Editing an antibody Fv against a Rhodovulum AsnC family transcriptional regulator

Target sequence: MSTCVFVQLRCRPGKTYEVAEDIVLRELHSELYSTSGVYDLLLKLYIPEGEDVGKFINDRLLDIPGIERSLTTLTFKAF

Starting Fv, with heavy chain (HC) and light chain (LC) each numbered sequentially: VH: EVQLQQSGPELEKPGASVKISCKASGYDLTSGSINWVKQSNGKSLEWIGNIYTPIDLTSYNQKFKGRATLTVDKSSSTAYMQLKSLTSEDSAVYYCARKDFDSYGRDYWGQGTTLTVSS VL: DIQMTQSPASLSASVGETVTITCRASKNVKKSLAWYQQKQGKSPQLLVYNANRLAEGVPSRFSGSGSGTQFSLKINSLQPEDFGSYYCQHLYSPPRTFGGGTKLEIK

Predicted starting complex, target first:
């Protein structure tokens, strides 16, 4: 069973849509939004059971050019 | 249940165009991507491209760029692949497919559409 | 583009044998590698995702392994229903290139 996590990304000024397009082409997310506030993008994605969450995200997502900062929020229980 | 139902076989002449449909049921076509794959001679698989349906964002294999066009009609839950300037090398079976983003352990494929291009 | 070199192109084996199919990527694709099974006259079906995870409903006699550039699909104790074609595909970046395929035939 896959683990649901949320990732927020802060992108370099002017790069948000380029980063979003790269994310889309990797097909890692179940949902992707642009957001207001400190971060520019919010992703919902699932991590395969038994995978290291941090390594999975680092290897699959964070090498996209234009990402300045990320915040991963683990989930425990859905209601 | 998720299903992808493709249009029936096509017979065309060189130089013509064809438009293959892929009707989705059992899920929201306005999310995720539809991928298109060509299978030649019952063996070789080639990724043609995909369309990310929320914003109609397309990505194409360079071999098909300029000839293939991927679109979606959200009101009918149908994805389309148009291929123009046909040659006999376009004779193949064409598939639409999507993966299940919630688990990764499932994918969904259409039944395939056979295209025959002959003079 | 990332090239996927799959071997062997064809393989003959008997029921009960163990076989291994390999796939090499021209660049590091991490674990973004899938294996597909295609039976005669049918669409491909997902067999393995993320290099080593079995798709839903796939028997445990199948196993995937590898990361980076070297990947293997192993089928223990072949059954009659396992004969058909097998393909690897990387999902790391567009284009999502397939291997050339392996046709597994009954000996």
């Amino acid at each position: 069973m896959s683990t649901c996590v949320f990732v927020q990304l802060r992108c370099r000024p002017g790069k948000t849509y380029e980063v979003a397009e790269d994310i889309v082409l990797r097909e890692l997310h179940s949902e992707l939004y642009s957001t207001s506030g400190v971060y520019d993008l919010l992703l919902k994605l699932y991590i395969p059971e038994g995978e290291d969450v941090g390594k999975f995200i680092n290897d699959r997502l964070l090498d996209i050019p234009g990402i300045e900062r990320s915040l991963t929020t683990l989930t425990f229980k859905a209601f | 249940e998720v299903q992808l139902q493709q249009s029936g076989p096509e017979l065309e002449k060189p130089g013509a165009s064809v438009k293959i449909s892929c009707k989705a049921s059992g899920y929201d076509l306005t999310s995720g991507s539809i991928n298109w794959v060509k299978q030649s001679n019952g063996k070789s698989l080639e990724w043609i491209g995909n369309i990310y349906t929320p914003i109609d964002l397309t990505s194409y294999n360079q071999k098909f760029k300029g000839r293939a066009t991927l679109t979606v009609d959200k009101s009918s839950s149908t994805a389309y692949m148009q291929l123009k300037s046909l040659t006999s090398e376009d004779s193949a079976v064409y598939y639409c497919a999507r993966k299940d983003f919630d688990s990764y352990g499932r994918d969904y494929w259409g039944q395939g559409t056979t295209l025959t291009v002959s003079s | 583009d990332i090239q996927m070199t799959q071997s062997p192109a064809s393989l003959s084996a008997s029921v009960g044998e163990t076989v291994t199919i390999t796939c090499r990527a021209s660049k590091n694709v991490k674990k973004s590698l899938a294996w597909y099974q295609q039976k005669q006259g049918k669409s491909p079906q997902l067999l393995v995702y993320n290099a080593n995870r079995l798709a839903e409903g796939v028997p445990s006699r199948f196993s995937g392994s590898g990361s980076g550039t070297q990947f293997s699909l192993k089928i223990n104790s072949l059954q009659p229903e396992d004969f058909g074609s097998y393909y690897c595909q990387h999902l790391y970046s567009p284009p999502r290139t397939f291997g050339g395929g392996t046709k597994l035939e009954i000996k």

All structures and outcomes here are model predictions rather than experimental measurements.

1. Problem: What does HC Y52F + HC F101Y do to the starting design? Solution: The pair is predicted to diminish binding. HC Phe52 still touches target Val24 and His29 but, lacking a hydroxyl, loses the hydrogen bond to His29. HC Tyr101 gains one to target Glu27, while HC Lys99 loses its own to that residue's backbone. The starting design stays.

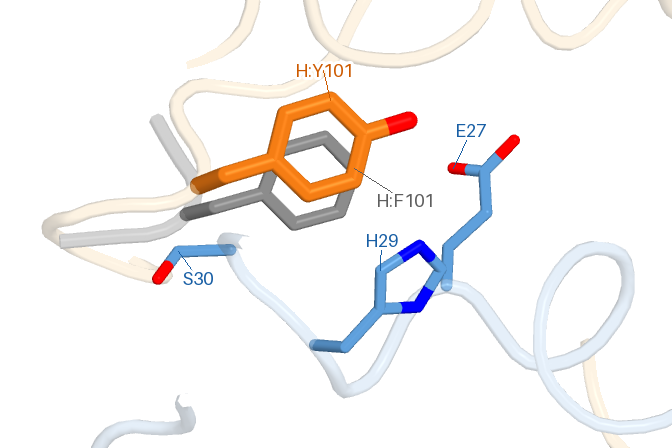
HC F101Y near target Glu27, His29 and Ser30, with the old side chain gray, the new one orange and the target blue. Each close-up shows one of several predicted models, with close polar atoms joined by dashes; the description keeps to bonds found in a majority of the models.

2. Problem: How does HC Y52G + HC L57I + LC S32D fare? Solution: It comes out behind in the prediction. LC Asp32 forms a salt bridge with target Arg60, and HC Ile57 trades target Val24 for Leu25. HC Gly52 has no ring to cover target Val24 and His29, a loss that may outweigh the bridge.

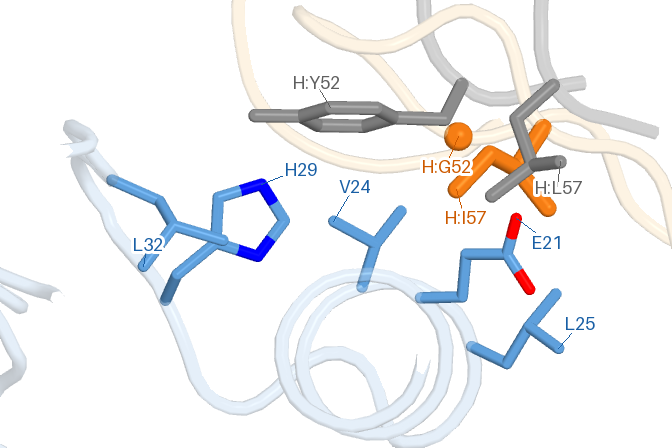
HC L57I + HC Y52G near target Glu21, Val24, Leu25 and His29.

3. Problem: What follows from HC Y52W + HC L57T + LC S32N? Solution: Predicted binding diminishes sharply. The complex cannot be placed reliably, so the new contacts are unknown. Tryptophan may crowd the space HC Tyr52 fills beside target Val24 and His29, but no edit is isolated.

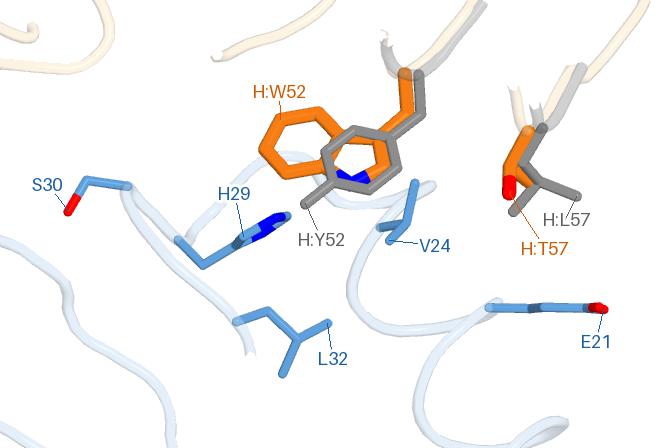
HC Y52W + HC L57T, overlaid on the earlier pose, near target Glu21, Val24 and His29.

4. Problem: Does HC S59H + LC S32N change anything? Solution: Predicted binding is about level. HC His59 keeps serine's contact with target Leu25 and adds a hydrogen bond to Glu21, while LC Asn32 loses the bond to target Arg60. Gain and loss may cancel, and the starting design stays.

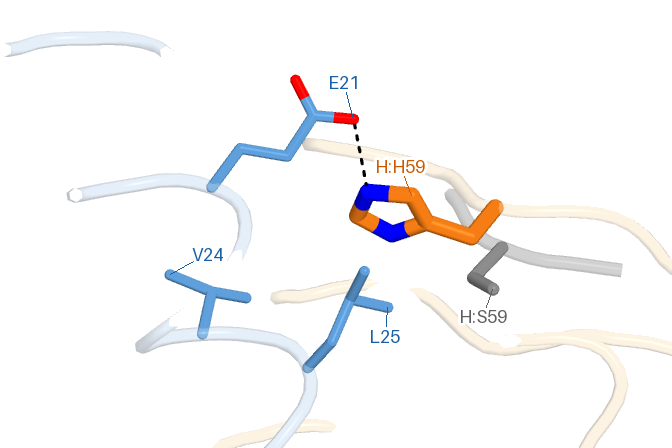
HC S59H near target Glu21, Val24 and Leu25.

5. Problem: Where does HC Y52D + LC Y92T land? Solution: It comes out far behind in the prediction, without a dependable pose. Both tyrosines had made hydrogen bonds, HC Tyr52 to target His29 and LC Tyr92 to target Asp63. The shorter replacements may not reach, and aspartate is a poor match for nonpolar target Val24.

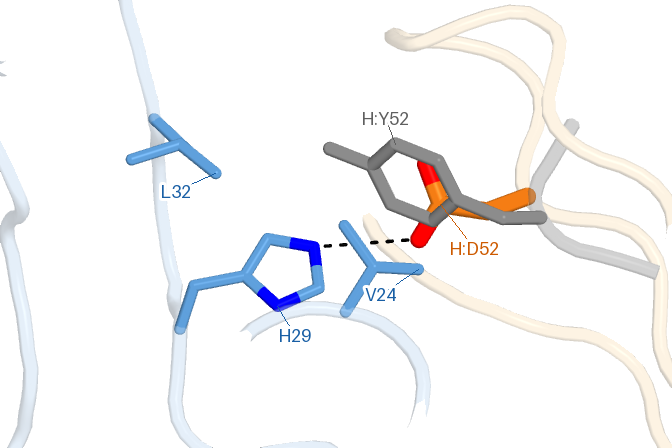
HC Y52D near target Val24, His29 and Leu32.

6. Problem: What about HC K99Y + LC S32A? Solution: These edits are predicted to boost binding and give the best design so far. HC Tyr99 only grazes target Glu27, whose backbone the lysine had bonded. LC Ala32 rests against target Arg60 in place of a hydrogen bond. Nonpolar contact grows elsewhere, from HC Leu57 to target Leu25 and LC Asn50 to target Pro48, but the contacts do not clearly explain the gain.

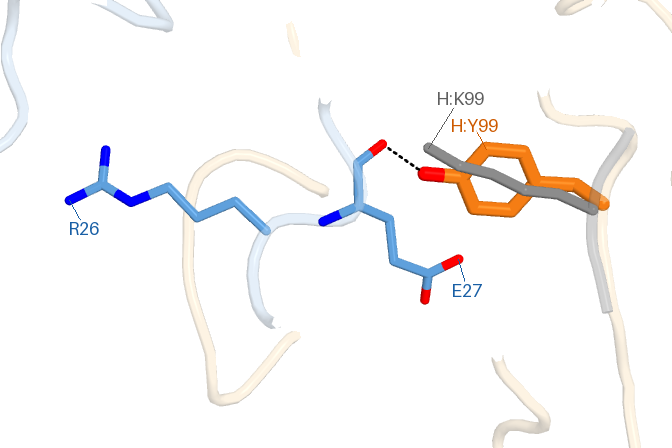
HC K99Y near target Arg26 and Glu27.

7. Problem: How does HC Y52V + LC N50H + LC R96V compare with the round 6 design? Solution: It is predicted to diminish binding greatly, and no trustworthy pose emerges. LC Asn50 had hydrogen-bonded to target Glu51 and Arg60, and LC Arg96 had paired with target Glu27. Valine can replace neither that charge nor the HC Tyr52 ring, so several losses may compound.

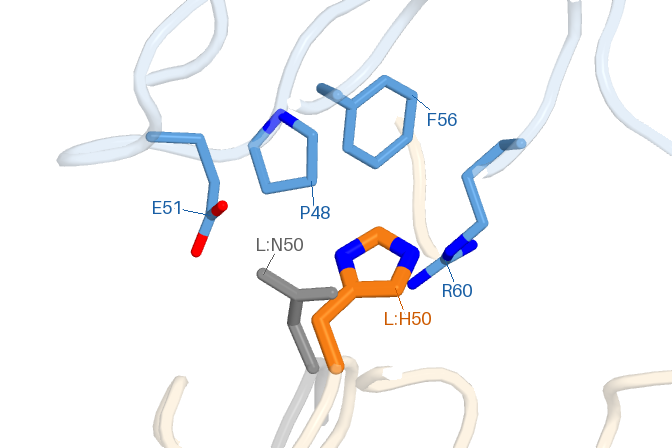
LC N50H, overlaid on the earlier pose, near target Pro48, Glu51 and Arg60.

8. Problem: What is the effect of HC L57W + LC P94A? Solution: The variant comes out behind in the prediction. HC Trp57 shifts along the target helix, gaining Tyr17 and Ala20 but leaving Val24 and Leu25. LC Ala94 still touches target Leu25, yet LC Arg96 loses its bond to the target Arg26 backbone. Losing proline's rigidity may loosen this loop.

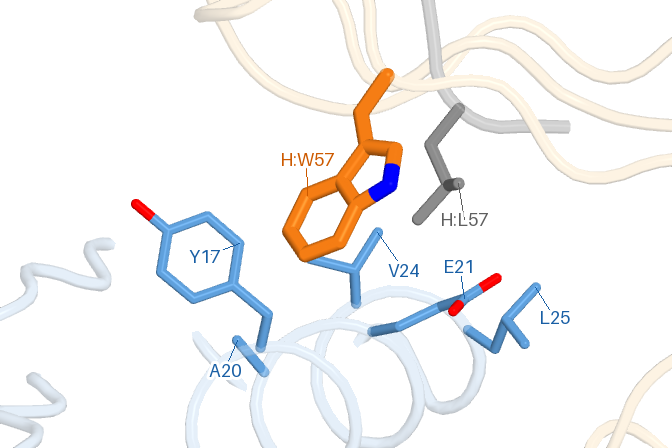
HC L57W near target Tyr17, Ala20, Glu21, Val24 and Leu25.

9. Problem: And HC L57W + HC D102L + LC L91D? Solution: This set comes out ahead in the prediction, becoming the best design so far. HC Leu102 keeps the backbone bond to target Ser2 and adds contact with Leu28, Pro48 and Phe56, a nonpolar patch that should suit leucine better than aspartate. LC Asp91 forms a salt bridge with target Arg60, where leucine made no lasting contact. HC Trp57 now retains target Val24. Any of these may contribute.

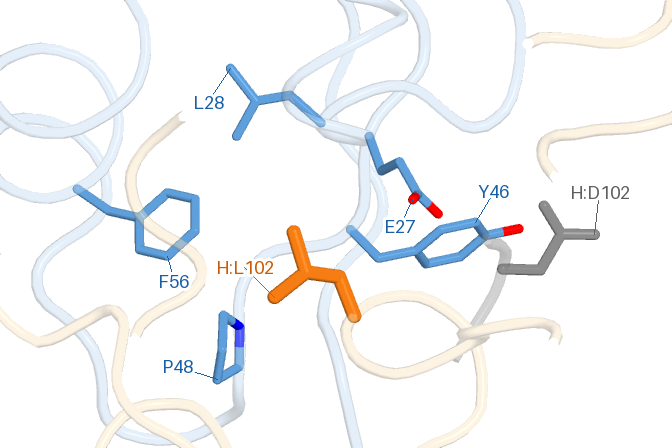
HC D102L, with the old binder overlaid on the new pose, near target Leu28, Pro48 and Phe56.

10. Problem: What does LC Y92R + LC R96L do to the round 9 design? Solution: Predicted binding diminishes. LC Arg92 pairs with target Asp63 but sits close to the positive Arg26 and Arg60. LC Leu96 gives up arginine's salt bridge to target Glu27 and its bonds to the Leu25 and Arg26 backbone, probably the larger cost.

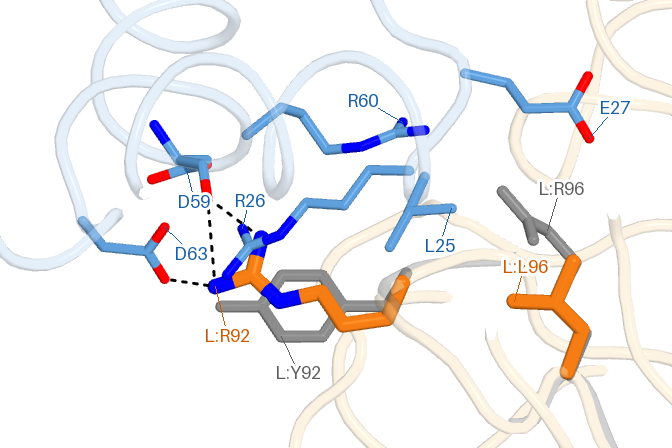
LC Y92R + LC R96L near target Arg26, Glu27, Arg60 and Asp63.

11. Problem: How does HC S33D + HC T58V + LC Y92T turn out? Solution: It falls far behind in the prediction, with the pose unresolved. HC Ser33 had touched target Glu27, so aspartate there plausibly brings repulsion. HC Thr58 had little contact to lose. LC Y92T, shared with round 5, is also suspect.

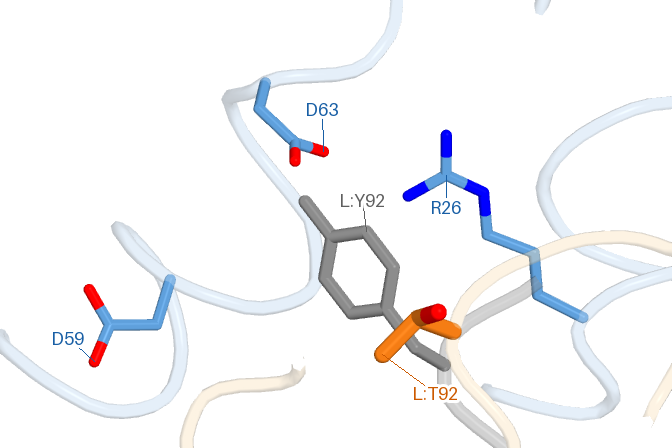
LC Y92T, overlaid on the earlier pose, near target Arg26, Asp59 and Asp63.

12. Problem: What comes of HC S33V + HC Y52F? Solution: The prediction is essentially unchanged, so the round 9 design stays. HC Val33 touches target Glu27 as serine did, and HC Tyr99 moves closer to it. HC Phe52 keeps target Val24 but loses His29, suggesting that the hydroxyl is dispensable here.

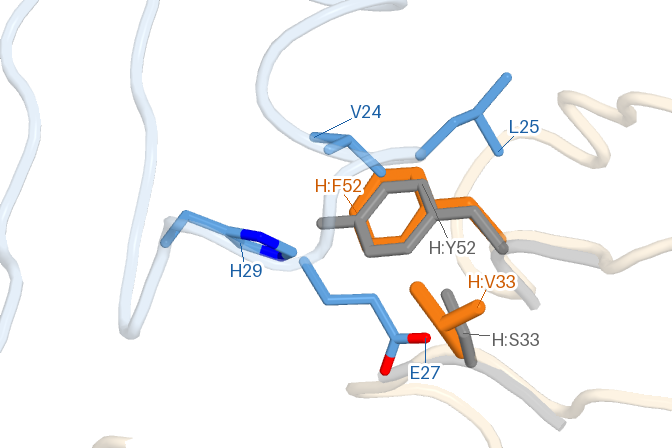
HC Y52F + HC S33V near target Val24, Glu27 and His29.

13. Problem: How does the prediction respond to HC W57Y + HC L102F? Solution: The pair is predicted to diminish binding. HC Phe102 reaches the same target residues as leucine, whereas HC Tyr57 keeps target Glu21 but loses Ala20 and Val24. Reduced coverage of that helix is the likelier cause.

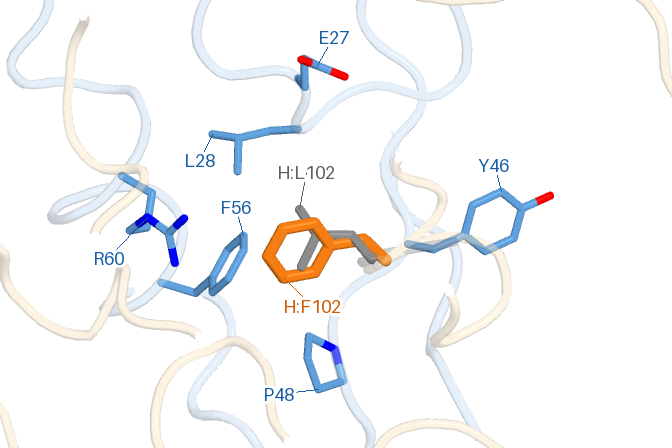
HC L102F near target Leu28, Pro48 and Phe56.

14. Problem: Where does HC Y52I + HC Y99N + LC D91Y finish? Solution: It comes out far behind in the prediction. LC Tyr91 lies against target Arg26 and Glu27, forfeiting the Arg60 salt bridge, and HC Ile52 leaves target His29. HC Asn99 touches target Glu27, but HC Asn35 loses its bond there. The damage is probably shared.

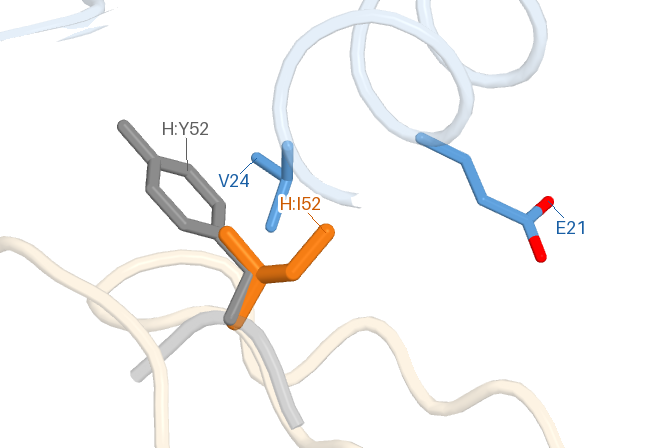
HC Y52I, with the old binder overlaid on the new pose, near target Glu21 and Val24.

15. Problem: What happens with HC S33V + LC R53Y + LC S93T? Solution: The edits are predicted to boost binding and carry forward as the best design so far. LC Tyr53 keeps arginine's bond to the target Glu49 backbone, lays its ring against Pro48 and Glu51, and bonds to Glu51's backbone and side chain. It is the likeliest contributor, since HC Val33 merely maintains contact with target Glu27 and LC Thr93 eases away from target Arg26.

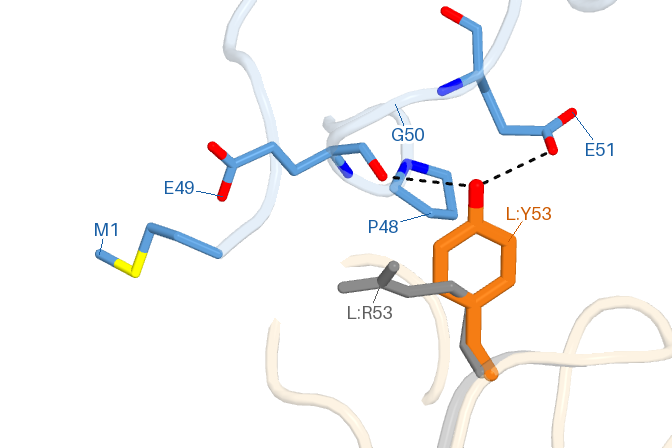
LC R53Y near target Pro48, Glu49, Gly50 and Glu51.

16. Problem: How does HC Y52F + HC D107A + LC Y92K compare with the round 15 design? Solution: Predicted binding holds about steady, and nothing is adopted. LC Lys92 pairs with target Asp63 but nears the positive Arg26, while LC Lys30 switches from target Asp63 to Asp59, apparently an even exchange. HC Phe52 keeps target Val24 but loses His29, and HC position 107 stays out of contact.

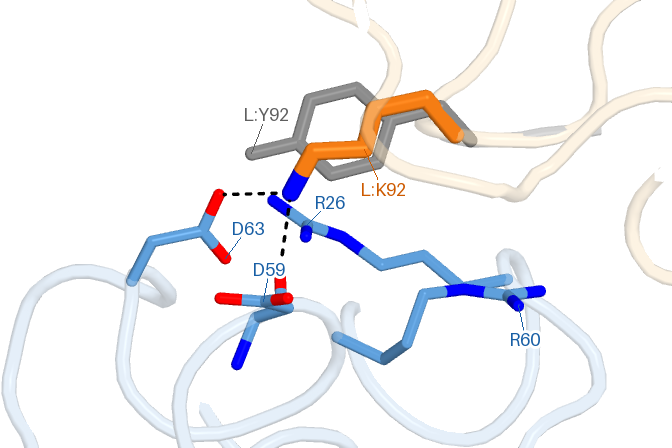
LC Y92K near target Arg26, Asp59, Arg60 and Asp63.

17. Problem: What does HC Y52F + HC S103E + LC P94A bring? Solution: Predicted binding diminishes steeply. HC Glu103 loses serine's contact with target Tyr46, LC Ala94 only brushes target Leu25, and HC Asn50 loses its bond to that leucine's backbone. HC Phe52 still covers target Val24 and His29 and was tolerated in rounds 12 and 16, so the other edits are likelier causes.

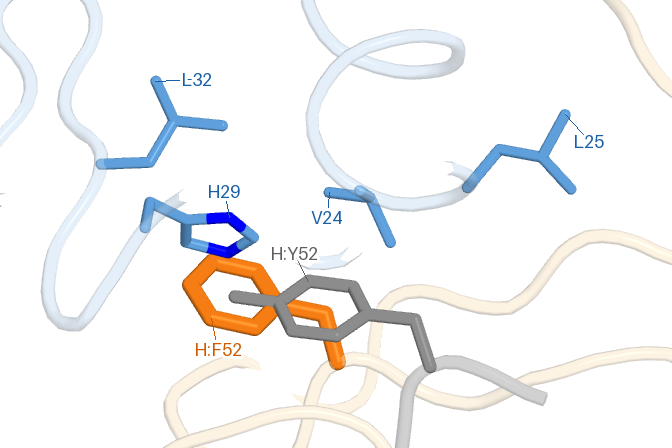
HC Y52F near target Val24, Leu25, His29 and Leu32.

The best design overall comes from round 15 and includes the edits of rounds 6 and 9. It comes out far ahead of the start in the prediction, with a confidently modelled interface.

Final sequence: VH: EVQLQQSGPELEKPGASVKISCKASGYDLTSGVINWVKQSNGKSLEWIGNIYTPIDWTSYNQKFKGRATLTVDKSSSTAYMQLKSLTSEDSAVYYCARYDFLSYGRDYWGQGTTLTVSS VL: DIQMTQSPASLSASVGETVTITCRASKNVKKALAWYQQKQGKSPQLLVYNANYLAEGVPSRFSGSGSGTQFSLKINSLQPEDFGSYYCQHDYTPPRTFGGGTKLEIK

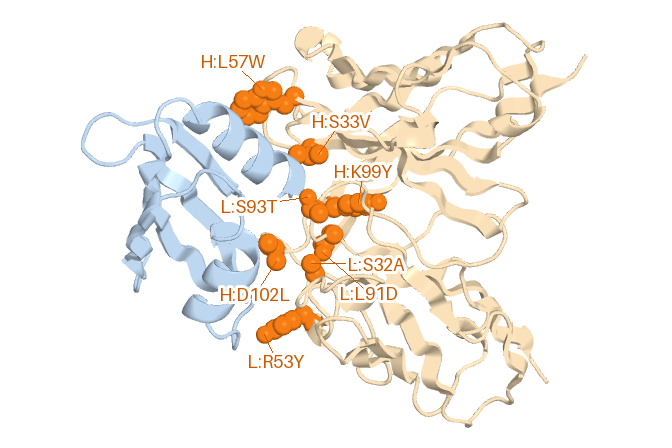
The whole final complex, with the target pale blue, the binder pale orange and side chains that differ from the start as orange spheres.

What does this target want from a binder? The predictions favor complementary charges at LC Arg96 for target Glu27 and LC Asp91 for target Arg60, with HC Asn35, LC Asn50 and LC Tyr92 bonding to target Glu27, Arg60 and Asp63 respectively. They favor nonpolar cover from a tyrosine or phenylalanine at HC 52 over target Val24, HC Trp57 along the same helix, LC Pro94 beside target Leu25, and HC Leu102 against target Pro48 and Phe56. LC Tyr53 supplies both a ring and hydrogen bonding at the target's Pro48 to Glu51 loop.

Because edits always came in groups, the cautions are inferences. The predictions favor keeping acids away from HC 33 and HC 103, and avoiding nonpolar replacements for LC Arg96, threonine at LC 92, alanine at LC 94, and nonaromatic residues or tryptophan at HC 52.